# Binding along the edge of a universal stress protein

The surface we are looking at belongs to a universal stress protein from Deinococcus. The binder covered an exposed strand near the end of the target chain and a neighbouring helical patch, where hydrophobic side chains lay among arginines. All the structures and binding changes here were computed, and none was measured.

Here is the target: MDVPDGQPAAHEVVVVAIAAEDTAARLIRRGGQLAERLHGELHVVTVRSEPLTQEQARLLDVCREITAALGGHFEVLEPGEGMGAALVGYSRRVHATQMVMGETSRSRWAELLRGDIIKYVLRQTRGVDVHVISRD

And here is the starting minibinder, 88 residues long: MLDLDEDPEFVEFRLPNHPNYIVTAAFFYDDNDSITEAIFELRREDDGDDSFNRIIIYDDDDDDLDPEDREELIDAIREFYEDLLDDE

Predicted structure:
């Protein structure tokens, strides 16, 4: 038997895109919950934005620890041709099926949707569910 | 927590500036008629294979969406998709 018949359904790969902000830990935990429910991989990525303040570096260290505790992969991506390109490039390399992006308040729906990132992802990928967490 | 006795609300609408495209939305509600999740998909009416990725917005724990937020979100999604297609 060269291919197991018991192969799980479509392999799920969750990519959580974070910034060095206080809300990042919440996004990571929500992405971890999603990956667990889907029996898939968790990847947490951030696009390097230089120079980092000492506080930003500390926040990323915390995110790395949380990700490790959840059994996920933590990666710092070089921006290359921009944040969107870095995220899409990573997502293609790991065959992402789910992308978790940003939190928004209910009063800022239109501002989030006017941002370039989600449009870029929709133009450059297919078959990737894009999740936005709402909070107030 | 979703109420298993209630079906999601489905909404379909055409984009005024791109009438061959249809937006499909599904809204899920809790026992208090607050929205807990919204799922959006853009598809071309005459070619179902030309679908964009789904956009999923969901409430984190105690932060439910109001009915007023529903209409604001529909308006924002409509504008988003119009802009997405205009930039092509």
């Amino acid at each position: 038997m060269d291919v197991p018949d018991g192969q799980p359904a479509a392999h799920e790969v969750v990519v959580v895109a974070i910034a060095a902000e206080d809300t990042a830990a919440r996004l990571i935990r929500r992405g971890g919950q999603l990956a667990e429910r889907l029996h898939g991989e968790l990847h947490v990525v951030t696009v390097r934005s230089e120079p980092l303040t000492q506080e930003q570096a500390r926040l990323l260290d915390v995110c790395r620890e949380i990700t490790a505790a959840l059994g996920g992969h933590f990666e710092v991506l070089e921006p290359g041709e921009g944040m969107g390109a870095a995220l899409v490039g990573y997502s293609r390399r790991v065959h992402a099926t789910q992308m978790v992006m940003g939190e928004t308040s209910r009063s800022r729906w239109a501002e989030l949707l006017r941002g370039d990132i989600i449009k870029y992802v929709l133009r450059q990928t297919r078959g990737v569910d894009v999740h936005v967490i709402s909070r107030d | 927590m979703l109420d298993l006795d209630e079906d999601p609300e489905f909404v379909e609408f055409r984009l005024p500036n791109h009438p061959n495209y249809i937006v499909t939305a599904a809204f899920f509600y809790d026992d208090n008629d607050s929205i807990t999740e919204a799922i959006f998909e853009l598809r071309r009416e005459d070619d179902g294979d030309d679908s964009f990725n789904r956009i999923i917005i969901y409430d984190d724990d105690d932060d439910d969406l109001d009915p007023e937020d529903r209409e604001e979100l529909i308006d924002a999604i409509r504008e988003f998709y119009e802009d997405l297609l205009d930039d092509e």

The binder's fourth strand paired with the target's backbone from V130 to S134, while its helix lay against the target's W109, L113 and L122. A script chose the substitutions, making each variant from the best design so far, which I'll call the parent sequence.

## The paired strand and its flanking loops

The thing to know about N53D with R54N is that the pair greatly weakened the predicted interaction. In the parent sequence, the binder's loop residue N53 hydrogen-bonded to the target's T125 and the backbone of G127 and V128, while R54 formed a salt bridge with target D129. The variant could not be placed reliably. Aspartate lacks asparagine's hydrogen-bond donor, which may have mattered, though the substitutions were not separated.

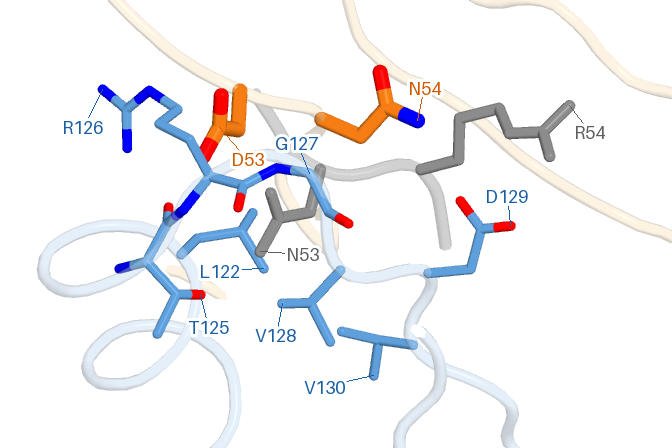
N53D and R54N, overlaid on the parent pose near target T125 to V130, with old side chains gray, new ones orange and target residues blue. The close-ups each come from a single predicted structure, whose polar contacts are dashed; only those that persist from model to model count as bonds in the text.

Under R54P and D64P, the modelled interface became far weaker. Both binder loop residues had made backbone hydrogen bonds, R54 to target V130 and D64 to target R106, and no dependable arrangement emerged afterwards. Proline restricts the backbone and removes its amide hydrogen, but this variant alone could not show which position objected.

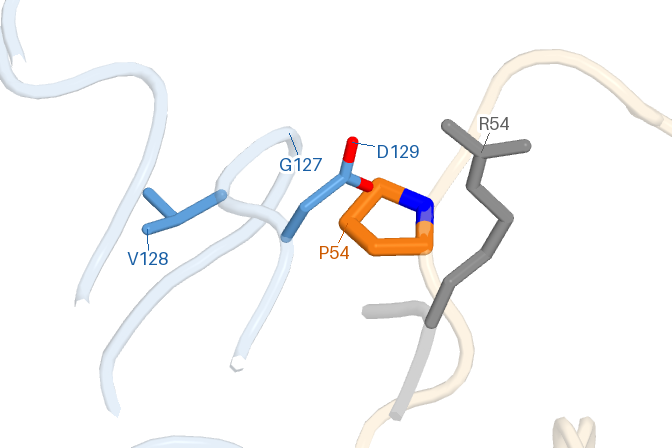
R54P, overlaid on the parent pose beside target G127, V128 and D129.

The variant with Y58G and E79D underperformed the parent sequence by a wide margin in predicted binding. The binder's Y58 had rested against target R30 and I133 from within the paired strand, and E79 had reached from the helix to form a salt bridge with target R114. The new pose was uncertain. Glycine may have loosened the strand, and the shorter aspartate may have fallen short of its partner.

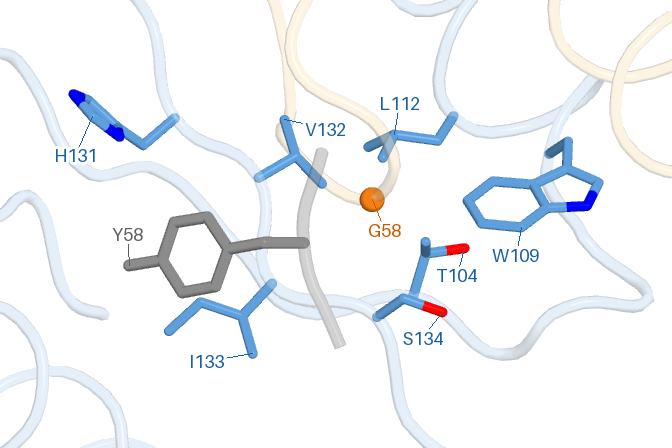
Y58G, overlaid on the parent pose near target W109 and H131 to S134.

Next came I57V, Y58H and L65P, and here predicted binding was stronger than that of the parent sequence. On the binder's strand, V57 still touched target W109. H58 preserved the backbone pairing and added hydrogen bonds to target R30 and H131. In the following loop, P65 gave up leucine's contacts with target R106 and W109, and D60 lost its backbone bond to target S134, although binder D59 now met W109. Histidine's polar ring plausibly suited its neighbours, but the credit belongs to the group. All three substitutions were carried forward.

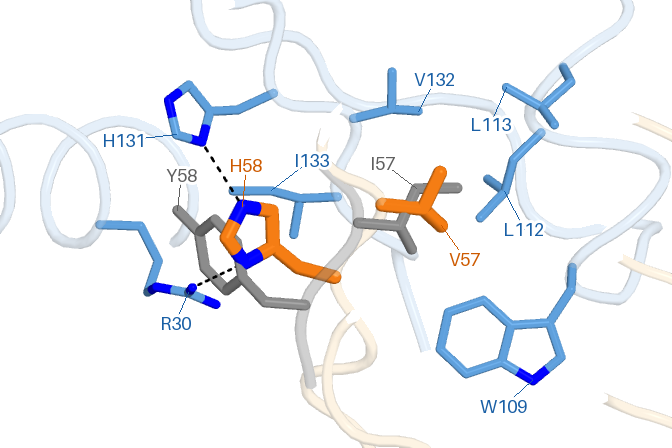
Y58H and I57V among target R30, W109, H131 and I133.

R54P with D59F is worth a look, because it improved predicted binding. The binder's P54 lost the salt bridge to target D129 but still lay against that residue and kept the backbone bond to V130. On the strand, F59 contacted target R106, W109 and S134, where aspartate had touched only W109. An aromatic ring may have fitted better between arginine and tryptophan. Proline was evidently acceptable at 54 here, which casts suspicion on D64P in the earlier pairing. Both substitutions joined the parent sequence.

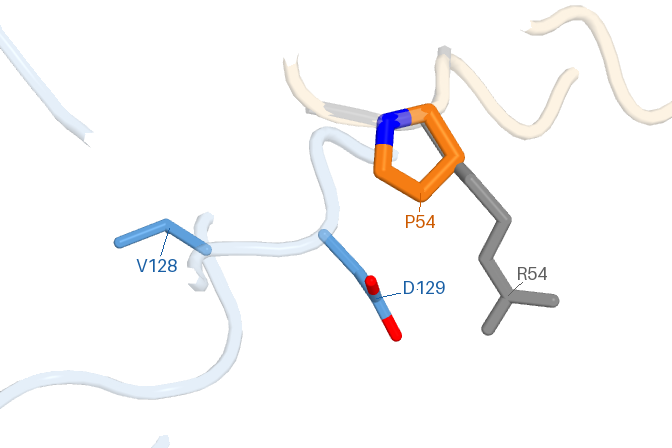
R54P beside target V128 and D129.

## The helix face and the loops

Modelling I55R, A76S and F80A suggested far poorer binding. The binder's F80 had reached from the helix into a patch formed by target L113, I118, K119 and L122. Its I55 had also met L122, and its A76 had touched target A110. No trustworthy pose remained. Removing the large ring and putting a charge nearby probably spoiled this hydrophobic contact.

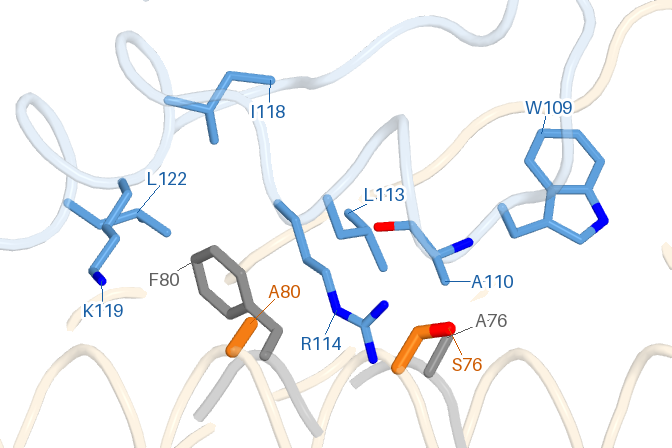
F80A and A76S facing target A110, L113, I118, K119 and L122.

The thing to know about L2V with D63H is that it left the predicted interaction about where it was. Neither binder loop position held a lasting contact with the target, before or after, which fits the result. Binder F59 lost its contact with target R106 at no evident cost, and the parent sequence stayed.

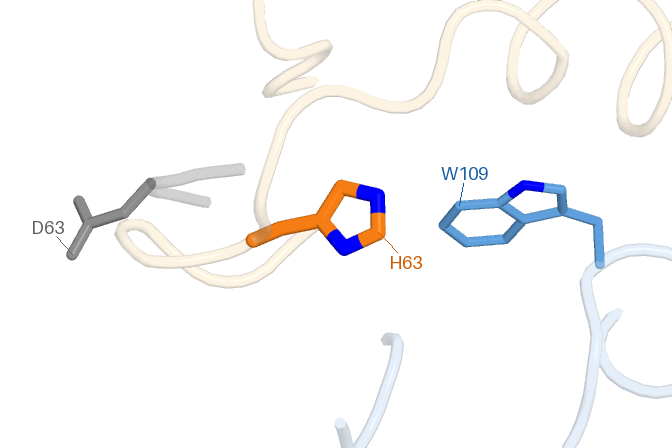
D63H near target W109, with the parent binder overlaid on the variant's pose.

Under D50S, N53R and D60S, the predicted interface became weaker. Binder position 50 had no steady partner either way. R53 gained a salt bridge to target D129 but gave up asparagine's hydrogen bonds to T125, G127 and V128. S60 still touched target D136 but lost the salt bridges to R26 and R30, and binder F59 slipped from target R106 and S134. The new charge pair apparently could not repay the losses at both ends of the strand.

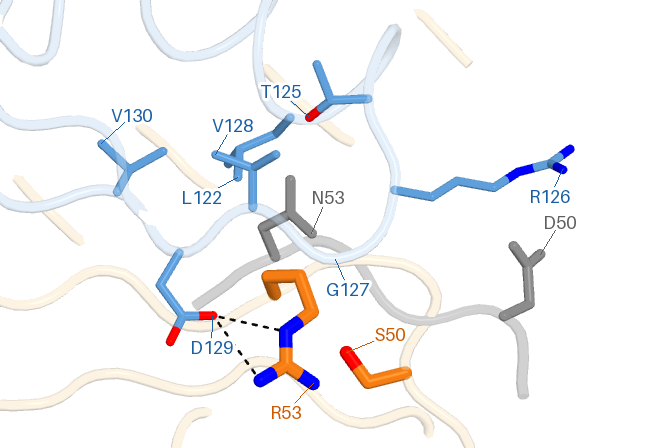
N53R and D50S with target L122 and T125 to V130.

## The strand and helix side by side

The variant with D50Y, V57W and E88Y underperformed the parent sequence in computed binding. The binder's new loop tyrosines added no contacts. On the strand, W57 pressed against target L112 and V132, where valine had only grazed V132. Meanwhile binder P54 came away from target D129, and F59 from target R106 and S134. Perhaps making room for tryptophan disturbed its neighbours.

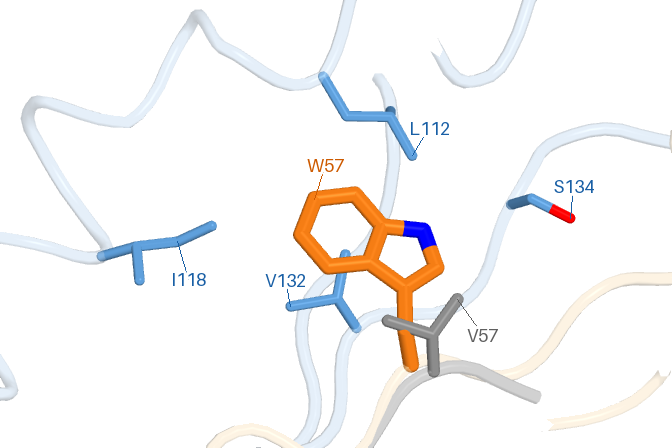
V57W among target L112, I118, V132 and S134.

For I56D, V57R and A76W, predicted binding was far weaker than that of the parent sequence. The binder's I56 had paired with the backbone of target V130 and V132 while lying against D129 and H131. V57 had skimmed target V132, and A76 had met target A110. With no reliable placement for the variant, I can only infer a cause: aspartate may have repelled D129, and the larger arginine and tryptophan may have crowded the interface.

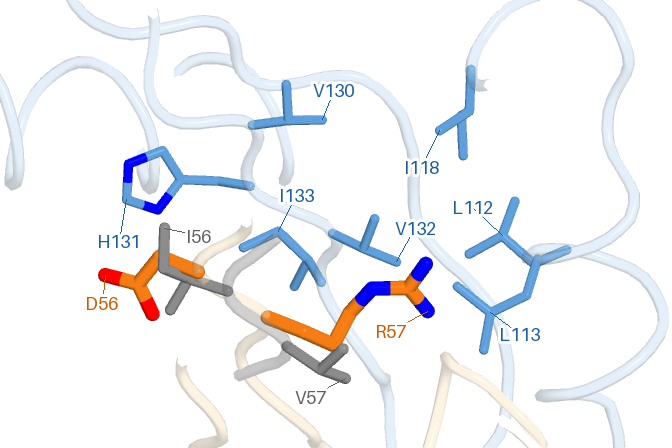
I56D and V57R, overlaid on the parent pose along target V130 to I133.

D49E with L84M is worth a look, because it hardly moved predicted binding. Binder loop position 49 stayed out of steady contact. On the helix, M84 kept leucine's contacts with target K119 and R123 and also reached L122. One aliphatic side chain seemed able to stand in for another, and the parent sequence was retained.

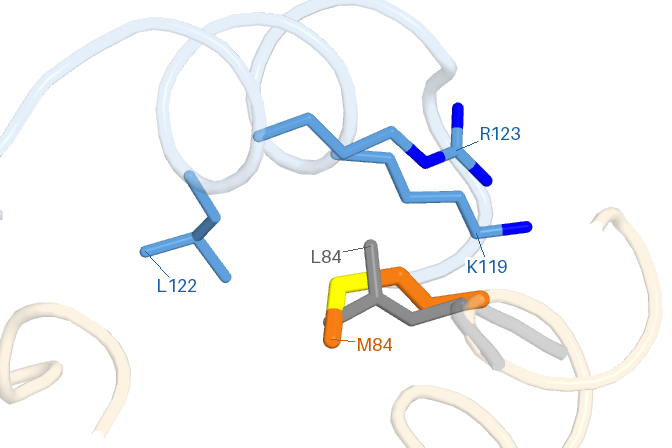
L84M beside target K119, L122 and R123.

Modelling F59M, L73M and I77W suggested essentially unchanged binding. The binder's M59 only brushed the target, where phenylalanine had lain against R106, W109 and S134. On the helix, position 73 traded target W109 for R108, and position 77 lost its faint contact with target L113. The contacts do not explain why these losses cost so little. None of the substitutions was kept.

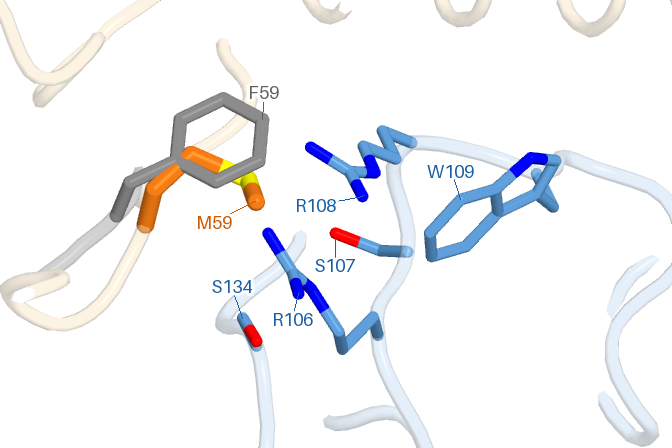
F59M near target R106, R108, W109 and S134.

The thing to know about I35Q, H58E and A76I is that together they weakened the predicted interaction. The binder's loop residue Q35 gained a hydrogen bond to target R30, and E58 formed a salt bridge with that arginine while keeping the strand pairing. I76 spread from target A110 onto W109 and L113, and binder D30 and D33 paired with target R37. Against that, E58 no longer lay against target H131, though it still hydrogen-bonded there, and binder F59 left target R106. Losing the histidine ring may have mattered, but the contacts give no clear explanation.

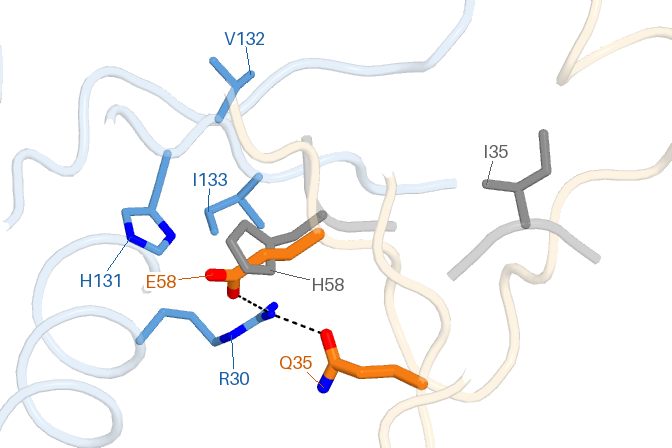
H58E and I35Q with target R30 and H131 to I133.

## The loop facing target R26 and R30

Under P54Y, I56Y and D60K, the modelled interface became weaker. Both binder tyrosines preserved the backbone pairing, although Y54 lost proline's contact with target D129. At binder position 60, the salt bridges to target R26 and R30 gave way to a positive charge close to R26. That reversal is the likeliest cause, though it was not tested alone.

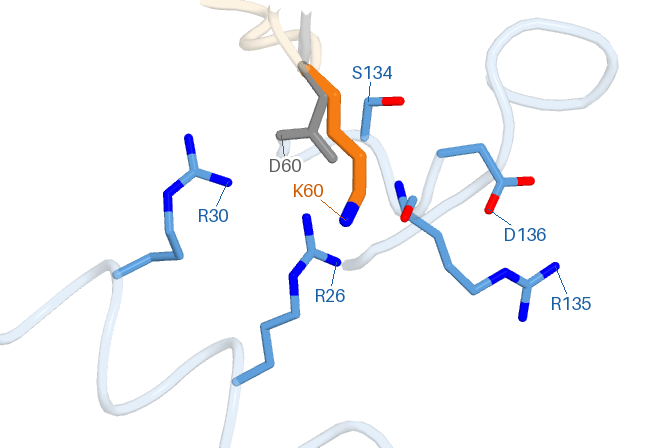
D60K near target R26, R30 and D136.

The variant with D49K, S51Y and D60W fell short of the parent sequence in predicted binding. Neither K49 nor Y51 in the binder's loop held on to the target. W60 lay against target R30 and I133 but could not form aspartate's salt bridges. Elsewhere, binder D61 met target D136, and P54 left target D129. Added bulk seemed a poor replacement for complementary charge.

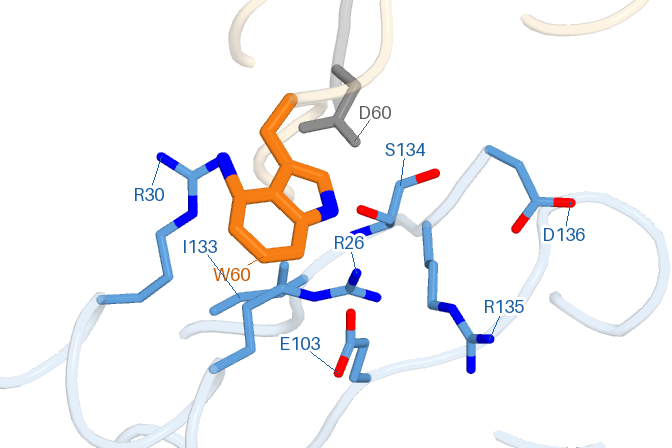
D60W among target R26, R30, I133 and D136.

## The loop facing target T125 to V128

For N53F with L84F, predicted binding was far weaker than that of the parent sequence. On the binder's helix, F84 kept the contacts with target K119 and R123 and added L122. F53, however, lost asparagine's whole hydrogen-bond network and merely grazed target L122, which binder F52 no longer touched. This points toward position 53, where a phenyl ring could not satisfy the target's exposed backbone.

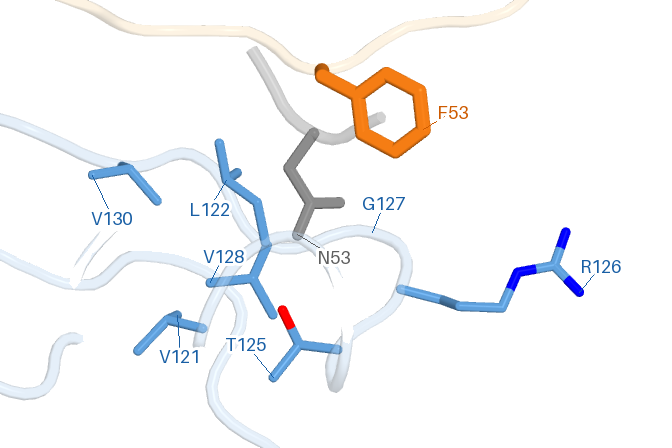
N53F beside target L122 and T125 to V128.

The combination of N53F, I55R and F80L is worth a look, because it severely impaired predicted binding. Binder F53 again lost the loop hydrogen bonds, and L80 held target L113 and L122 but no longer I118 or K119. R55 left target L122 for a salt bridge with D129. The pose shifted too, with target V130 pairing with binder R55 and V57 instead of P54. The substitutions may have removed anchors that kept the strand in register.

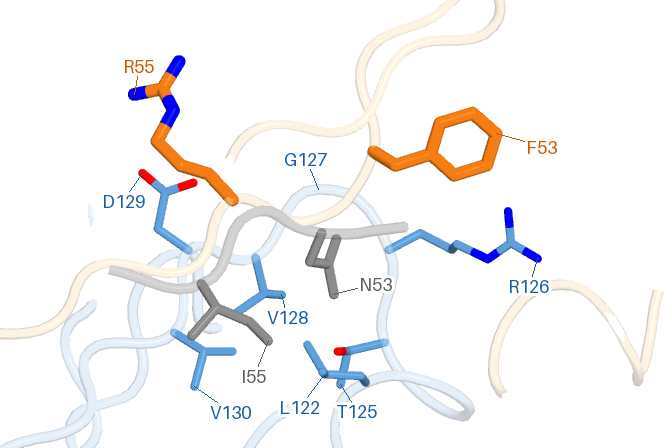
N53F and I55R with target L122, R126, D129 and V130.

Modelling N53P with A76F suggested poorer binding. The binder's P53 touched target L122 but made none of asparagine's hydrogen bonds, and on the helix F76 met target W109 instead of A110. The missing polar network was again a plausible cause, though the larger helix residue may have contributed.

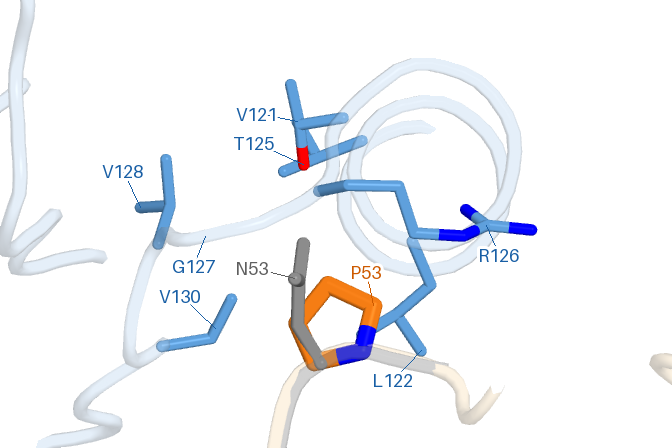
N53P beside target L122 and T125 to V128.

## The whole interface

The best design was the parent sequence carrying I57V, Y58H and L65P together with R54P and D59F. Its predicted binding was far better than that of the starting design, and its interface was modelled with confidence.

Here is its sequence: MLDLDEDPEFVEFRLPNHPNYIVTAAFFYDDNDSITEAIFELRREDDGDDSFNPIIVHFDDDDDPDPEDREELIDAIREFYEDLLDDE

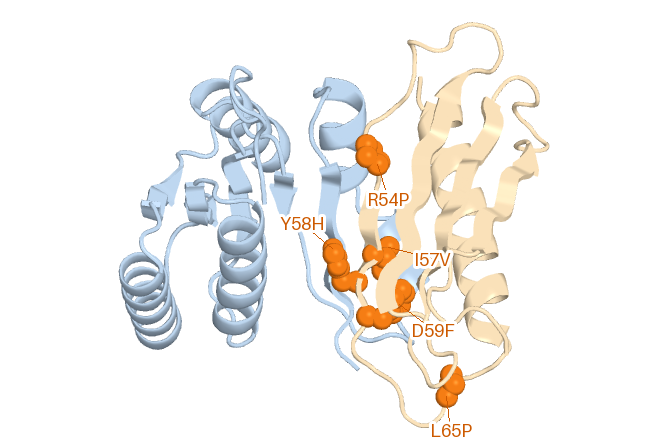
The final complex, with the target pale blue, the binder pale orange and the side chains that differ from the start shown as orange spheres.

So what did this target want? Because substitutions came in groups, each preference is an inference. The predictions favored a binder whose backbone at positions 54, 56 and 58 paired with target V130, V132 and S134, with a polar anchor at either end. Binder N53 offered a small amide to the target's T125 to V128 loop, and D60 offered a negative charge to target R26 and R30. Every variant that replaced either was predicted to bind less well.

Between those anchors, the favored binder had proline at 54, moderately sized hydrophobic residues from 55 to 57, histidine at 58 against target H131, and a nonpolar residue at 59. On its helix, the predictions favored a small A76, a large hydrophobic F80 over target L113, I118 and L122, and leucine or methionine at 84.

They disfavored variants that put charges at binder positions 55 to 57, glycine at 58, proline at 64, or bulky side chains at 57 or 76. Above all, they argued against trading the hydrogen bonds at 53 or the charge at 60 for new contacts elsewhere.